# Editing a nanobody against protein adenylyltransferase

The target was protein adenylyltransferase: MKVNKEHLFKKIISLIKKHGVKKVAIFGSYARGEEKPKSDIDILVEFSERKSLLDIVGIEQELSDALGMKVDLLTEKSISPYLIGRIKKEMKVIYE

The starting nanobody binder, numbered sequentially along its chain, was: EVQLVESGGGLVQAGGSLRLSCAASGFTFSDAHMGWYRQAPGKQRVVVASINNAGSTYYANSVKGRFTISRDNAKNTVYLQMNSLKPEDTAVYYCARLWFGRARISRSWGQGTQVTVSS

This is the structural model for those sequences.
């Protein structure tokens, strides 16, 4: 069922904006339209300020709880050139 | 190589206390970010508490004020003190080592220890 991904994306934006973000994008199965009911949602985020690992653990769990699904939060910091190139080819920027 | 061995689980009555321990080896413990997760039957494994190398902590809202995470770098051990236990705290508790790998949080897990809280 192609249920209202725009609603999902808007909810993600509303939940994550309070942590200070420059860019939020969706990639993986949700970007390719290949998601299944149990699929993780892959989110690439660029934060306005540096976040600690503790902060990221908390944010990832907050999103997962609110959305009722597993969130895989990827930050642009320290991402390999190989991986970022592939993500950028498929990603859908939902907030900038 | 990375080994995380949890202990201290068991059966306890509601309102009681347990202290979990996690003995760690195979990495530089004093530099590591550590956490406790739990998984109730039929549910996803979720974070309970975490502690960074400097001693700063995070707690899930459901356990704030009742659980305390701590570490002893001399013993390569992380602890979870669980007070005022409730039946909803029943789960397998996992020790985890956390780090940023390839721009995301990576986790190494222990085998888990069962905590059962009876009413």
């Amino acid at each position: 069922m192609k249920v209202n991904k725009e609603h999902l994306f808007k909810k993600i934006i509303s939940l994550i904006k309070k942590h200070g973000v420059k860019k939020v994008a969706i990639f993986g199965s949700y970007a390719r339209g290949e998601e299944k009911p149990k699929s993780d949602i892959d989110i690439l985020v660029e934060f306005s300020e540096r976040k600690s690992l503790l902060d990221i653990v908390g944010i990832e769990q907050e999103l997962s709880d609110a959305l009722g699904m597993k969130v895989d939060l990827l930050t642009e910091k320290s991402i390999s050139p190989y991986l970022i190139g592939r993500i950028k080819k498929e990603m859908k920027v939902i907030y900038e | 190589e990375v080994q995380l061995v949890e202990s201290g689980g068991g059966l306890v009555q509601a309102g009681g206390s347990l202290r979990l321990s996690c003995a760690a080896s195979g990495f530089t413990f004093s530099d590591a970010h550590m956490g406790w997760y739990r998984q109730a039957p039929g549910k996803q494994r979720v974070v309970v508490a975490s502690i960074n190398n400097a001693g700063s902590t995070y707690y899930a809202n459901s356990v704030k004020g009742r659980f305390t995470i701590s570490r002893d770098n001399a013993k390569n051990t992380v602890y979870l003190q669980m007070n005022s236990l409730k039946p909803e705290d029943t789960a397998v508790y996992y020790c985890a080592r956390l780090w940023f790998g390839r721009a995301r949080i990576s986790r190494s897990w222990g085998q888990g220890t069962q905590v059962t809280v009876s009413s």

All structures and outcomes here were computed by prediction, and none was measured.

## Step 1: threonine 57 to alanine, phenylalanine 100 to valine

If the binder took on threonine 57 to alanine and phenylalanine 100 to valine, its engagement with the target was predicted to suffer. In the starting baseline, CDR3's Phe100 rested against target Leu53 and Ile56, while CDR2's Thr57 only grazed target Leu54. The variant could not be placed reliably. Valine may have been too short to reach the hydrophobic pair, but neither edit was tested alone. Both were dropped.

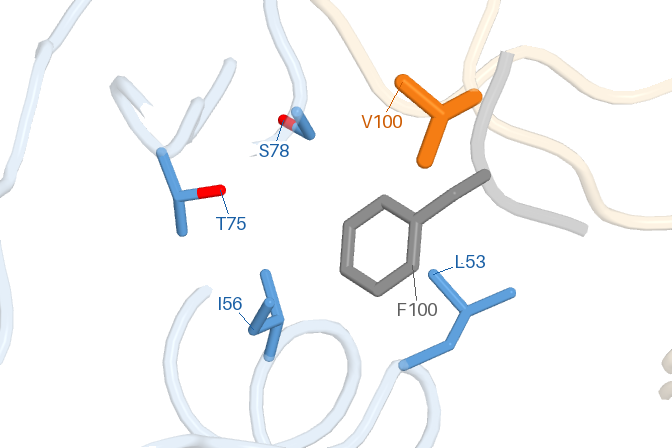
Phenylalanine 100 to valine, with the old side chain gray, the new one orange, and target Leu53, Ile56, Thr75 and Ser78 blue. In every panel, a dashed line is a polar contact in that particular model; the discussion ignores those that don't recur across predictions.

## Step 2: histidine 33 to aspartate, asparagine 52 to serine

In the variant with histidine 33 to aspartate and asparagine 52 to serine, the predicted interaction was strengthened. CDR1's His33 had touched target Leu53, whereas Asp33 reached Leu54 as well. In CDR2, Ser52 kept asparagine's contact with target Leu54, and the unedited Ser50 joined it. The smaller side chains may together have let that leucine settle closer. This became the baseline.

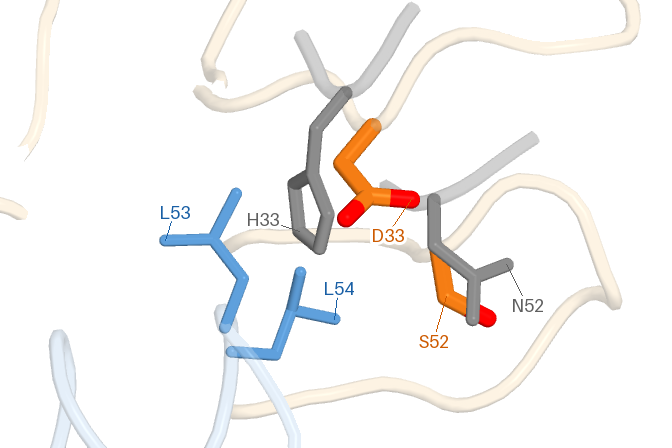
Histidine 33 to aspartate and asparagine 52 to serine, beside target Leu53 and Leu54.

## Step 3: serine 50 to glutamate, serine 52 to methionine

When serine 50 to glutamate and serine 52 to methionine entered the baseline, predicted binding declined sharply. Both serines had lain against target Leu54, and without them no dependable arrangement emerged. Longer side chains, one of them charged, plausibly fitted poorly around the leucine. The serines stayed.

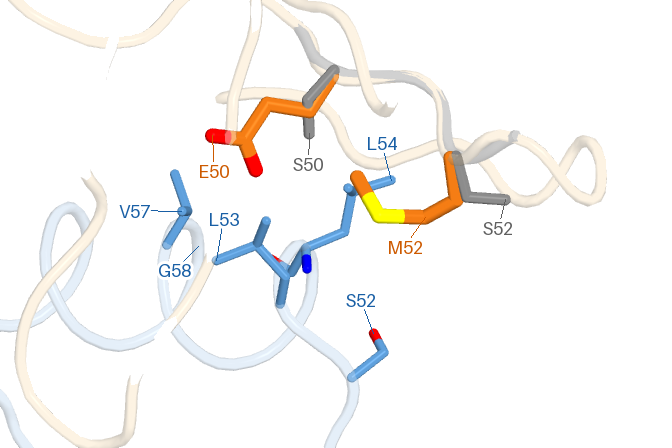
Serine 50 to glutamate and serine 52 to methionine, overlaid on the baseline's pose near target Leu53, Leu54 and Val57.

## Step 4: aspartate 33 to glutamate, serine 50 to histidine

The binder carrying aspartate 33 to glutamate and serine 50 to histidine fell far short of the baseline in predicted binding. Asp33 had met target Leu53 and Leu54, sharing the latter with Ser50. The variant's position on the target was uncertain. Since glutamate preserves aspartate's charge, its extra length or the histidine ring were likelier causes. Neither edit was kept.

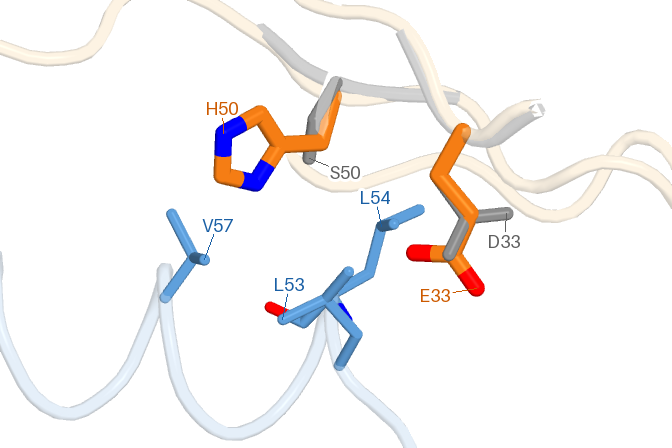
Aspartate 33 to glutamate and serine 50 to histidine, overlaid on the baseline's pose near target Leu53, Leu54 and Val57.

## Step 5: aspartate 33 to phenylalanine, serine 50 to tryptophan

With aspartate 33 to phenylalanine and serine 50 to tryptophan, engagement was expected to be severely impaired. The small original residues had bordered target Leu53 and Leu54, but the aromatic pair yielded no trustworthy complex. Aromatic rings generally suit leucines, provided there is room, and here two may have been too much. The baseline stood.

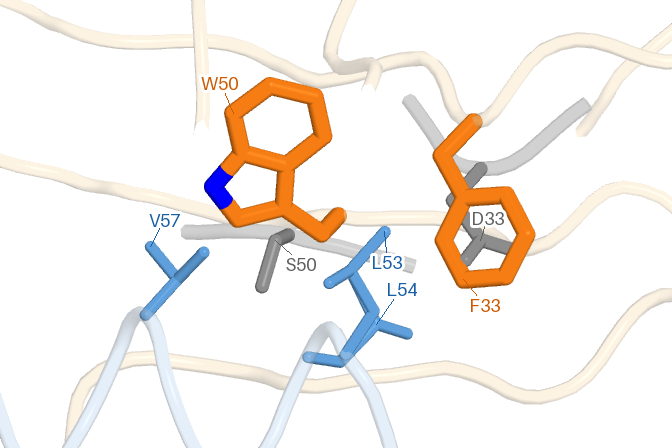
Aspartate 33 to phenylalanine and serine 50 to tryptophan, with target Leu53, Leu54 and Val57.

## Step 6: aspartate 33 to phenylalanine, isoleucine 51 to phenylalanine

In the variant with aspartate 33 to phenylalanine and isoleucine 51 to phenylalanine, the modelled interaction was weakened. Phe33 still touched target Leu53 and Leu54, and binder position 51 still only skimmed Leu54. However, the binder's Ser50 lost that leucine, suggesting a disturbed fit. A new hydrogen bond from framework Gln44 to the backbone of target Lys70 evidently did not compensate, and both edits were discarded.

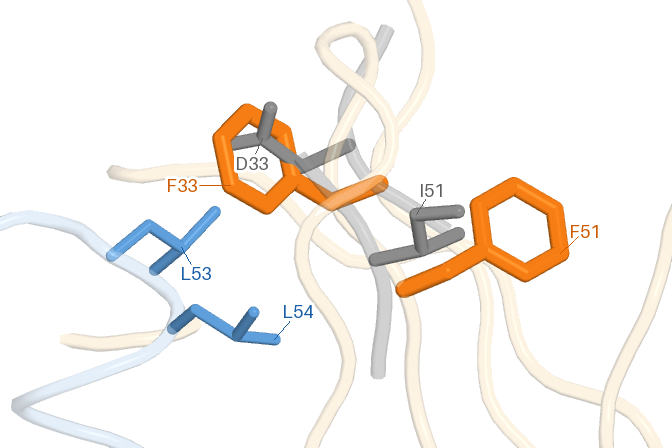
Aspartate 33 to phenylalanine and isoleucine 51 to phenylalanine, with target Leu53 and Leu54.

## Step 7: phenylalanine 100 to methionine, arginine 102 to glycine

When phenylalanine 100 to methionine and arginine 102 to glycine were introduced, predicted binding improved. Phe100 had contacted target Leu53, Ile56 and Ser78, of which Met100 kept only Leu53. Arg102 had brushed target Ser78, and Gly102 had no consistent partner. These reduced contacts did not explain the gain, though a more flexible CDR3 may have helped. Both edits were carried forward.

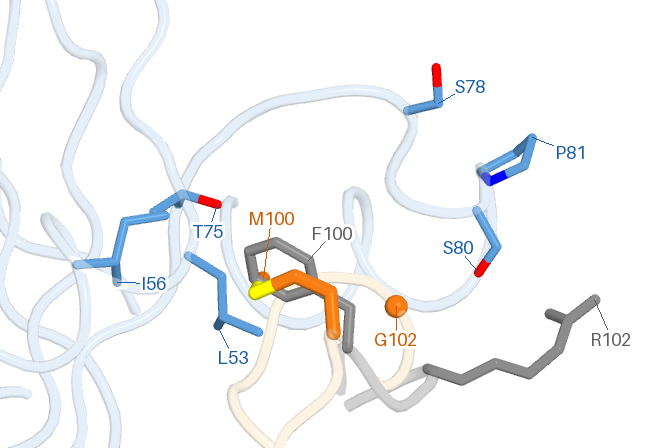
Phenylalanine 100 to methionine and arginine 102 to glycine, near target Leu53, Ile56, Ser78 and Ser80.

## Step 8: serine 56 to methionine, arginine 104 to valine

Carrying serine 56 to methionine and arginine 104 to valine, the binder underperformed the baseline in predicted binding. CDR2 position 56 hardly met target Leu54 in either form. In CDR3, Val104 retained arginine's contact with target Leu74 but, lacking a charge, lost the salt bridge to target Asp72. That loss seemed the likelier cause, and the pair was rejected.

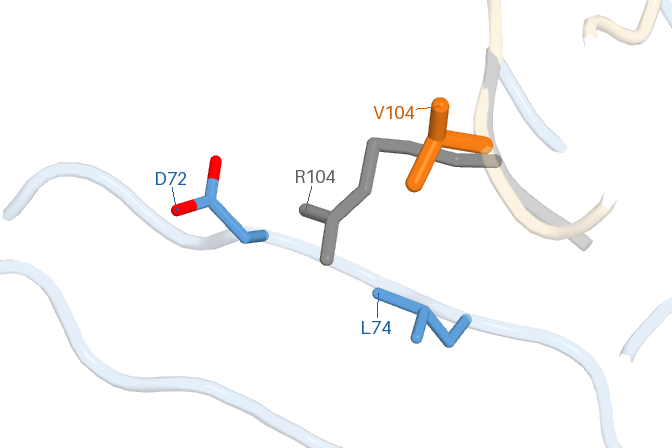
Arginine 104 to valine, beside target Asp72 and Leu74.

## Step 9: serine 56 to tyrosine, arginine 104 to leucine

If the binder took on serine 56 to tyrosine and arginine 104 to leucine, its engagement was predicted to be greatly impaired. Tyr56 stayed at the fringe of target Leu54. Leu104 touched target Leu74 but could not pair with Asp72, and the binder's neighbouring Ala103 lost its main-chain hydrogen bond to target Thr75. Losing both polar anchors may explain the steeper fall. The baseline was unchanged.

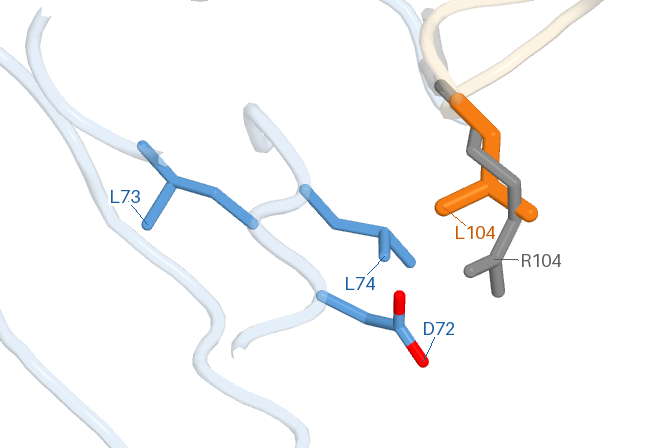
Arginine 104 to leucine, beside target Asp72, Leu73 and Leu74.

## Step 10: threonine 57 to serine, alanine 103 to glycine

In the variant with threonine 57 to serine and alanine 103 to glycine, the computed interaction was greatly strengthened. Binder position 57 remained marginal to target Leu54. Gly103 gave up alanine's packing against target Leu74 and Ile79, but kept the main-chain hydrogen bond to Thr75 and bonded further to that residue. The binder's Met100 also reached target Ile56, and its Ile105 reached target Glu60.

Removing a methyl group may have let CDR3 lie closer along the target strand, although the two edits were never separated here. Both entered the baseline.

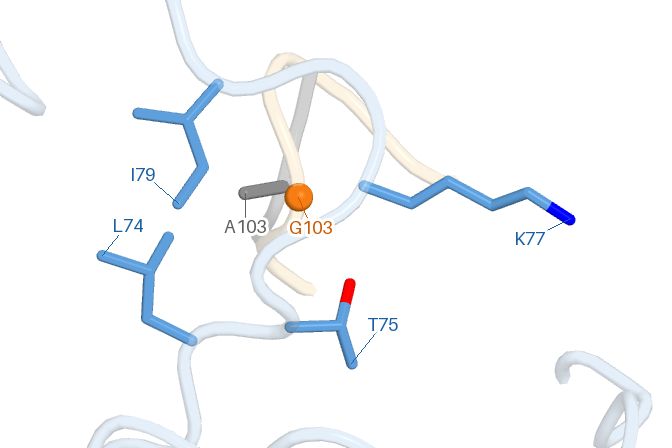
Alanine 103 to glycine, with target Leu74, Thr75, Lys77 and Ile79.

## Step 11: serine 50 to threonine, serine 52 to arginine

When serine 50 to threonine and serine 52 to arginine were introduced, predicted binding declined. Thr50 pressed against target Leu54, which Ser50 only grazed in this baseline, and Arg52 maintained serine's contact with the same leucine. The contacts offered no clear reason for the decline. Both serines were retained.

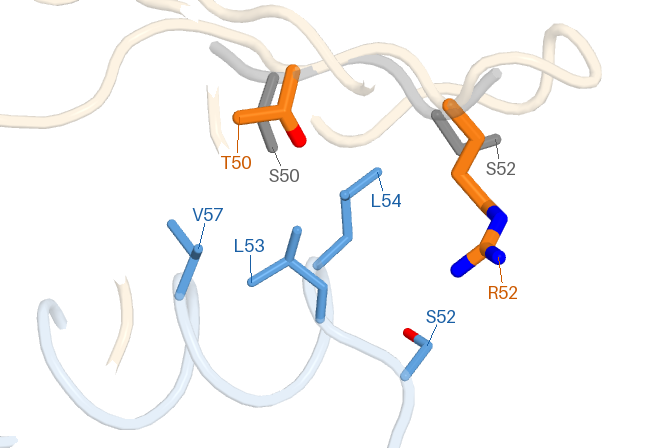
Serine 50 to threonine and serine 52 to arginine, near target Leu53, Leu54 and Val57.

## Step 12: serine 50 to phenylalanine, methionine 100 to tyrosine

The binder bearing serine 50 to phenylalanine and methionine 100 to tyrosine trailed far behind the baseline in modelled binding. Phe50 spread across target Leu53, Leu54 and Val57. Tyr100 kept methionine's partners and added a hydrogen bond to target Thr75. Elsewhere, binder Tyr58 gained target Leu54 as binder Ser52 lost it, and Ile105 left target Glu60. The rings may have made their new contacts at the expense of overall fit, and neither was kept.

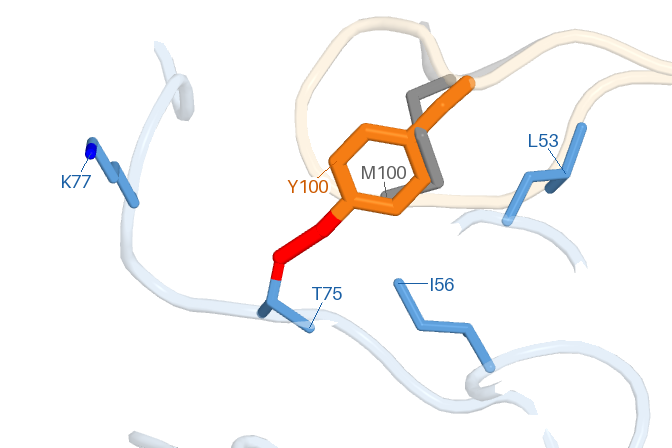
Methionine 100 to tyrosine, with target Leu53, Ile56, Thr75 and Lys77.

## Step 13: serine 50 to tyrosine, leucine 98 to valine

With serine 50 to tyrosine and leucine 98 to valine, engagement was expected to be roughly preserved. Tyr50 lay against target Leu54 and Val57, and CDR3's Val98 against target Leu53, where both predecessors had made only glancing contact. Binder Tyr58 again replaced binder Ser52 on target Leu54, while Ile105 lost target Leu53. A large ring could therefore be tolerated at position 50, perhaps because the smaller Val98 made room. Without a gain, the baseline stayed.

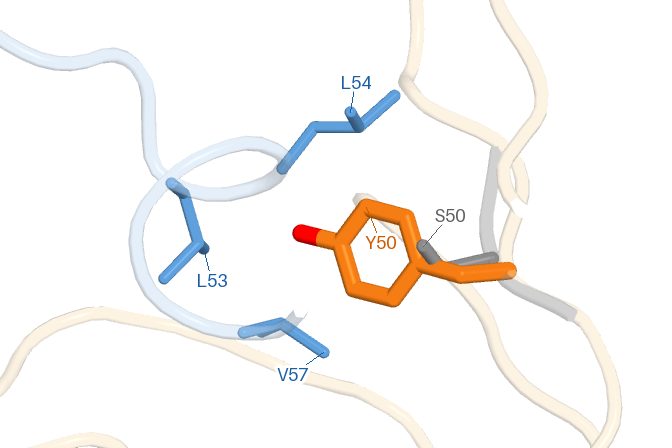
Serine 50 to tyrosine, beside target Leu53, Leu54 and Val57.

## Step 14: tyrosine 58 to lysine, tryptophan 99 to glutamine

In the variant with tyrosine 58 to lysine and tryptophan 99 to glutamine, the predicted interaction grew stronger. The binder's Tyr58 had rested on the target's Gly58. Lys58 instead lay along target Leu54 and Asp55, forming a salt bridge with the aspartate. Lysine suits such a spot, offering a hydrocarbon stem and a positive tip. Binder position 99 still scarcely reached target Leu53, while Arg104 added packing against target Asp72. The new bridge was a plausible cause, though not tested alone, and both edits joined the baseline.

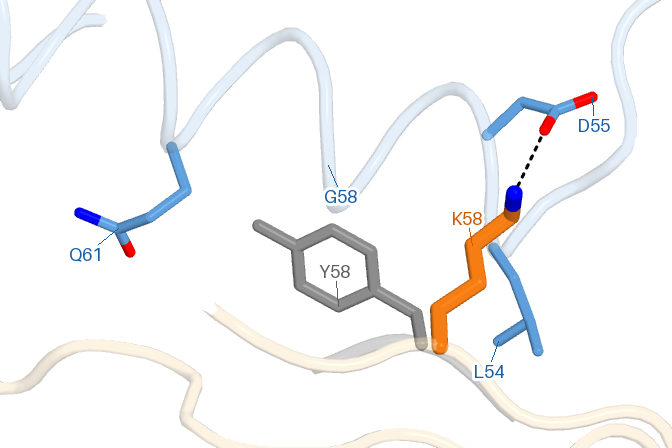
Tyrosine 58 to lysine, with target Leu54, Asp55, Gly58 and Gln61.

## Step 15: isoleucine 51 to tryptophan, leucine 98 to phenylalanine

When isoleucine 51 to tryptophan and leucine 98 to phenylalanine were introduced, computed binding dropped steeply. Phe98 extended leucine's contact with target Leu53 to Leu54 and Val57, while Trp51, like isoleucine, stayed peripheral. Meanwhile the binder's Asp33, Val47 and Lys58 lost packing against target Leu54, Val57 and Asp55, respectively. The added bulk may have displaced these supports, and the edits were set aside.

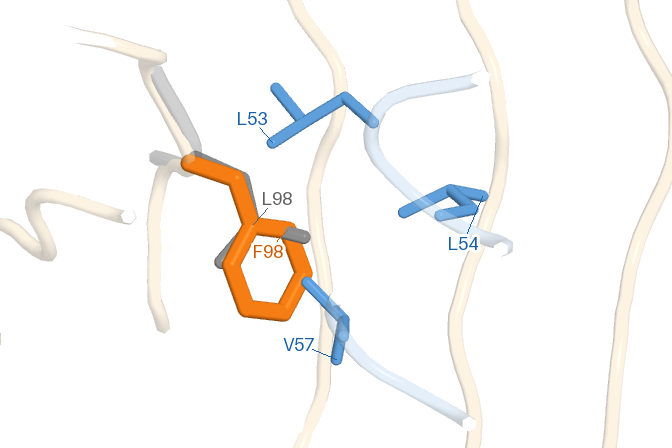
Leucine 98 to phenylalanine, near target Leu53, Leu54 and Val57.

## Step 16: serine 50 to valine, glycine 102 to tyrosine

Carrying serine 50 to valine and glycine 102 to tyrosine, the binder was predicted to bind less well than the baseline. Val50 touched target Leu54 just as serine had. Tyr102 leaned on target Ser80, in a loop glycine had merely skirted, and binder Arg104 lost its packing against target Asp72. Replacing glycine may have shifted CDR3, though valine could also have contributed. Neither edit was adopted.

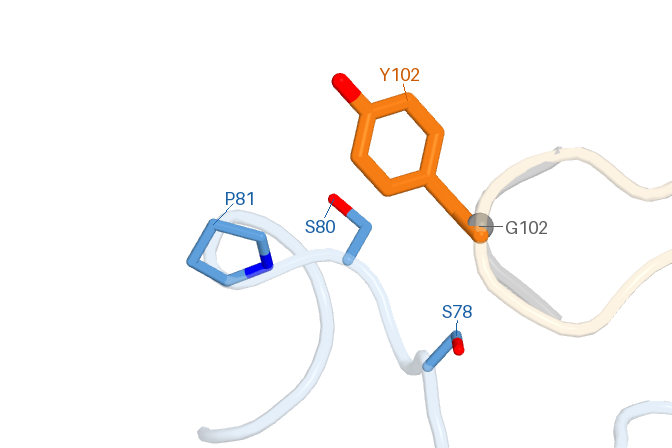
Glycine 102 to tyrosine, beside target Ser78, Ser80 and Pro81.

## Step 17: isoleucine 51 to tryptophan, glycine 103 to tyrosine

If the binder took on isoleucine 51 to tryptophan and glycine 103 to tyrosine, its engagement was expected to suffer badly. Gly103 had hydrogen-bonded through its backbone to target Thr75 and Ser78. Tyr103 gained target Leu74, Ile79 and Leu83 as hydrophobic partners, but lost the Ser78 bond and part of the bonding to Thr75. Trp51 again hardly met target Leu54, yet may have strained the nanobody itself, so either edit could have been responsible. Both were dropped.

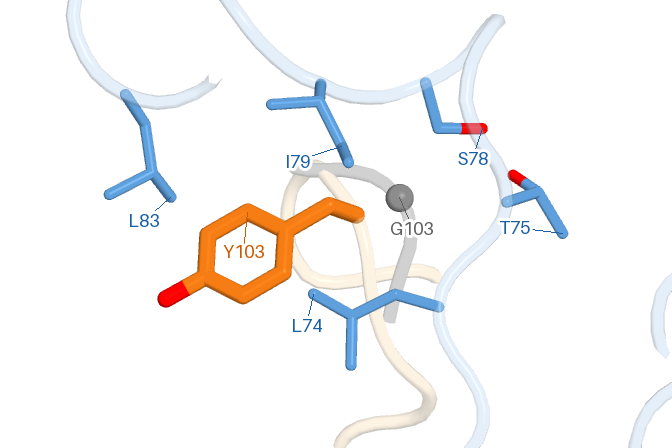
Glycine 103 to tyrosine, with target Leu74, Thr75, Ser78, Ile79 and Leu83.

## Step 18: methionine 100 to leucine, glycine 103 to alanine

In the variant with methionine 100 to leucine and glycine 103 to alanine, the modelled interaction was weakened. Leu100 held target Leu53 but exchanged Ile56 for Ser78. Ala103 touched target Leu74 and Leu83 while losing glycine's hydrogen bonds to Thr75 and Ser78, and framework Gln44 slipped off target Lys70. Side-chain packing again seemed a poor substitute for backbone bonding, although the leucine may have shared the blame. The baseline held.

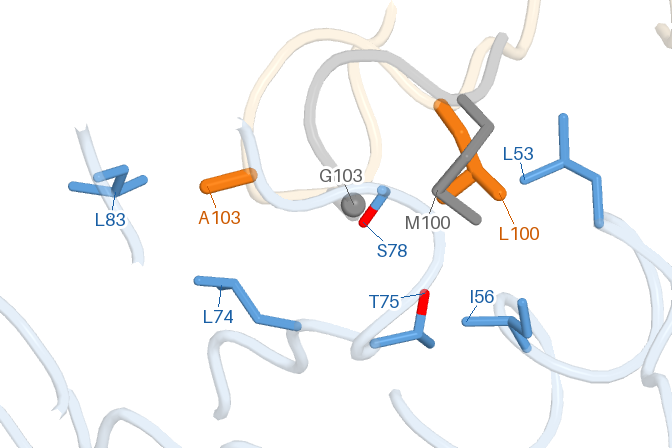
Methionine 100 to leucine and glycine 103 to alanine, near target Leu53, Ile56, Leu74, Thr75 and Ser78.

## The resulting design

The best design overall was: EVQLVESGGGLVQAGGSLRLSCAASGFTFSDADMGWYRQAPGKQRVVVASISNAGSSKYANSVKGRFTISRDNAKNTVYLQMNSLKPEDTAVYYCARLQMGGGRISRSWGQGTQVTVSS

It combined the edits of steps 2, 7, 10 and 14, giving Asp33, Ser52, Ser57, Lys58, Gln99, Met100, Gly102 and Gly103. Its predicted binding was far better than the starting design's, and its interface was modelled with confidence.

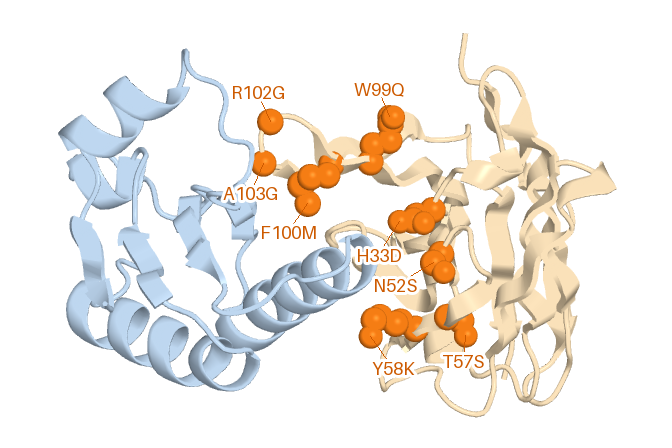
The whole final complex, with the target pale blue, the binder pale orange, and side chains that differ from the start as orange spheres.

## What this target wants from a binder

The predictions favored compact residues around the target's helical Leu53 and Leu54, namely the binder's Asp33, Ser50 and Ser52. Nonaromatic hydrophobic side chains at binder positions 98, 100 and 105 together covered target Leu53, Ile56 and Val57. Framework Val46 and Val47 added support at target Gln61, as did Gln44 at target Lys70.

They also favored long, positive side chains facing nearby acids, with binder Lys58, Arg104 and Arg107 pairing with target Asp55, Asp72 and Glu60, respectively. Designs fared best with glycine at binder positions 102 and 103, the latter bonding through its backbone to target Thr75 and Ser78.

Because edits came in pairs, preferences at single positions remain inferences. On the binder, the predictions argued against trading Arg104 for a hydrophobic residue, placing aromatic rings at 33, 51, 98, 102 or 103, and enlarging Ser50, where only tyrosine alongside Val98 broke even. Extra contacts did not tend to help when they came at the cost of existing packing or backbone hydrogen bonds.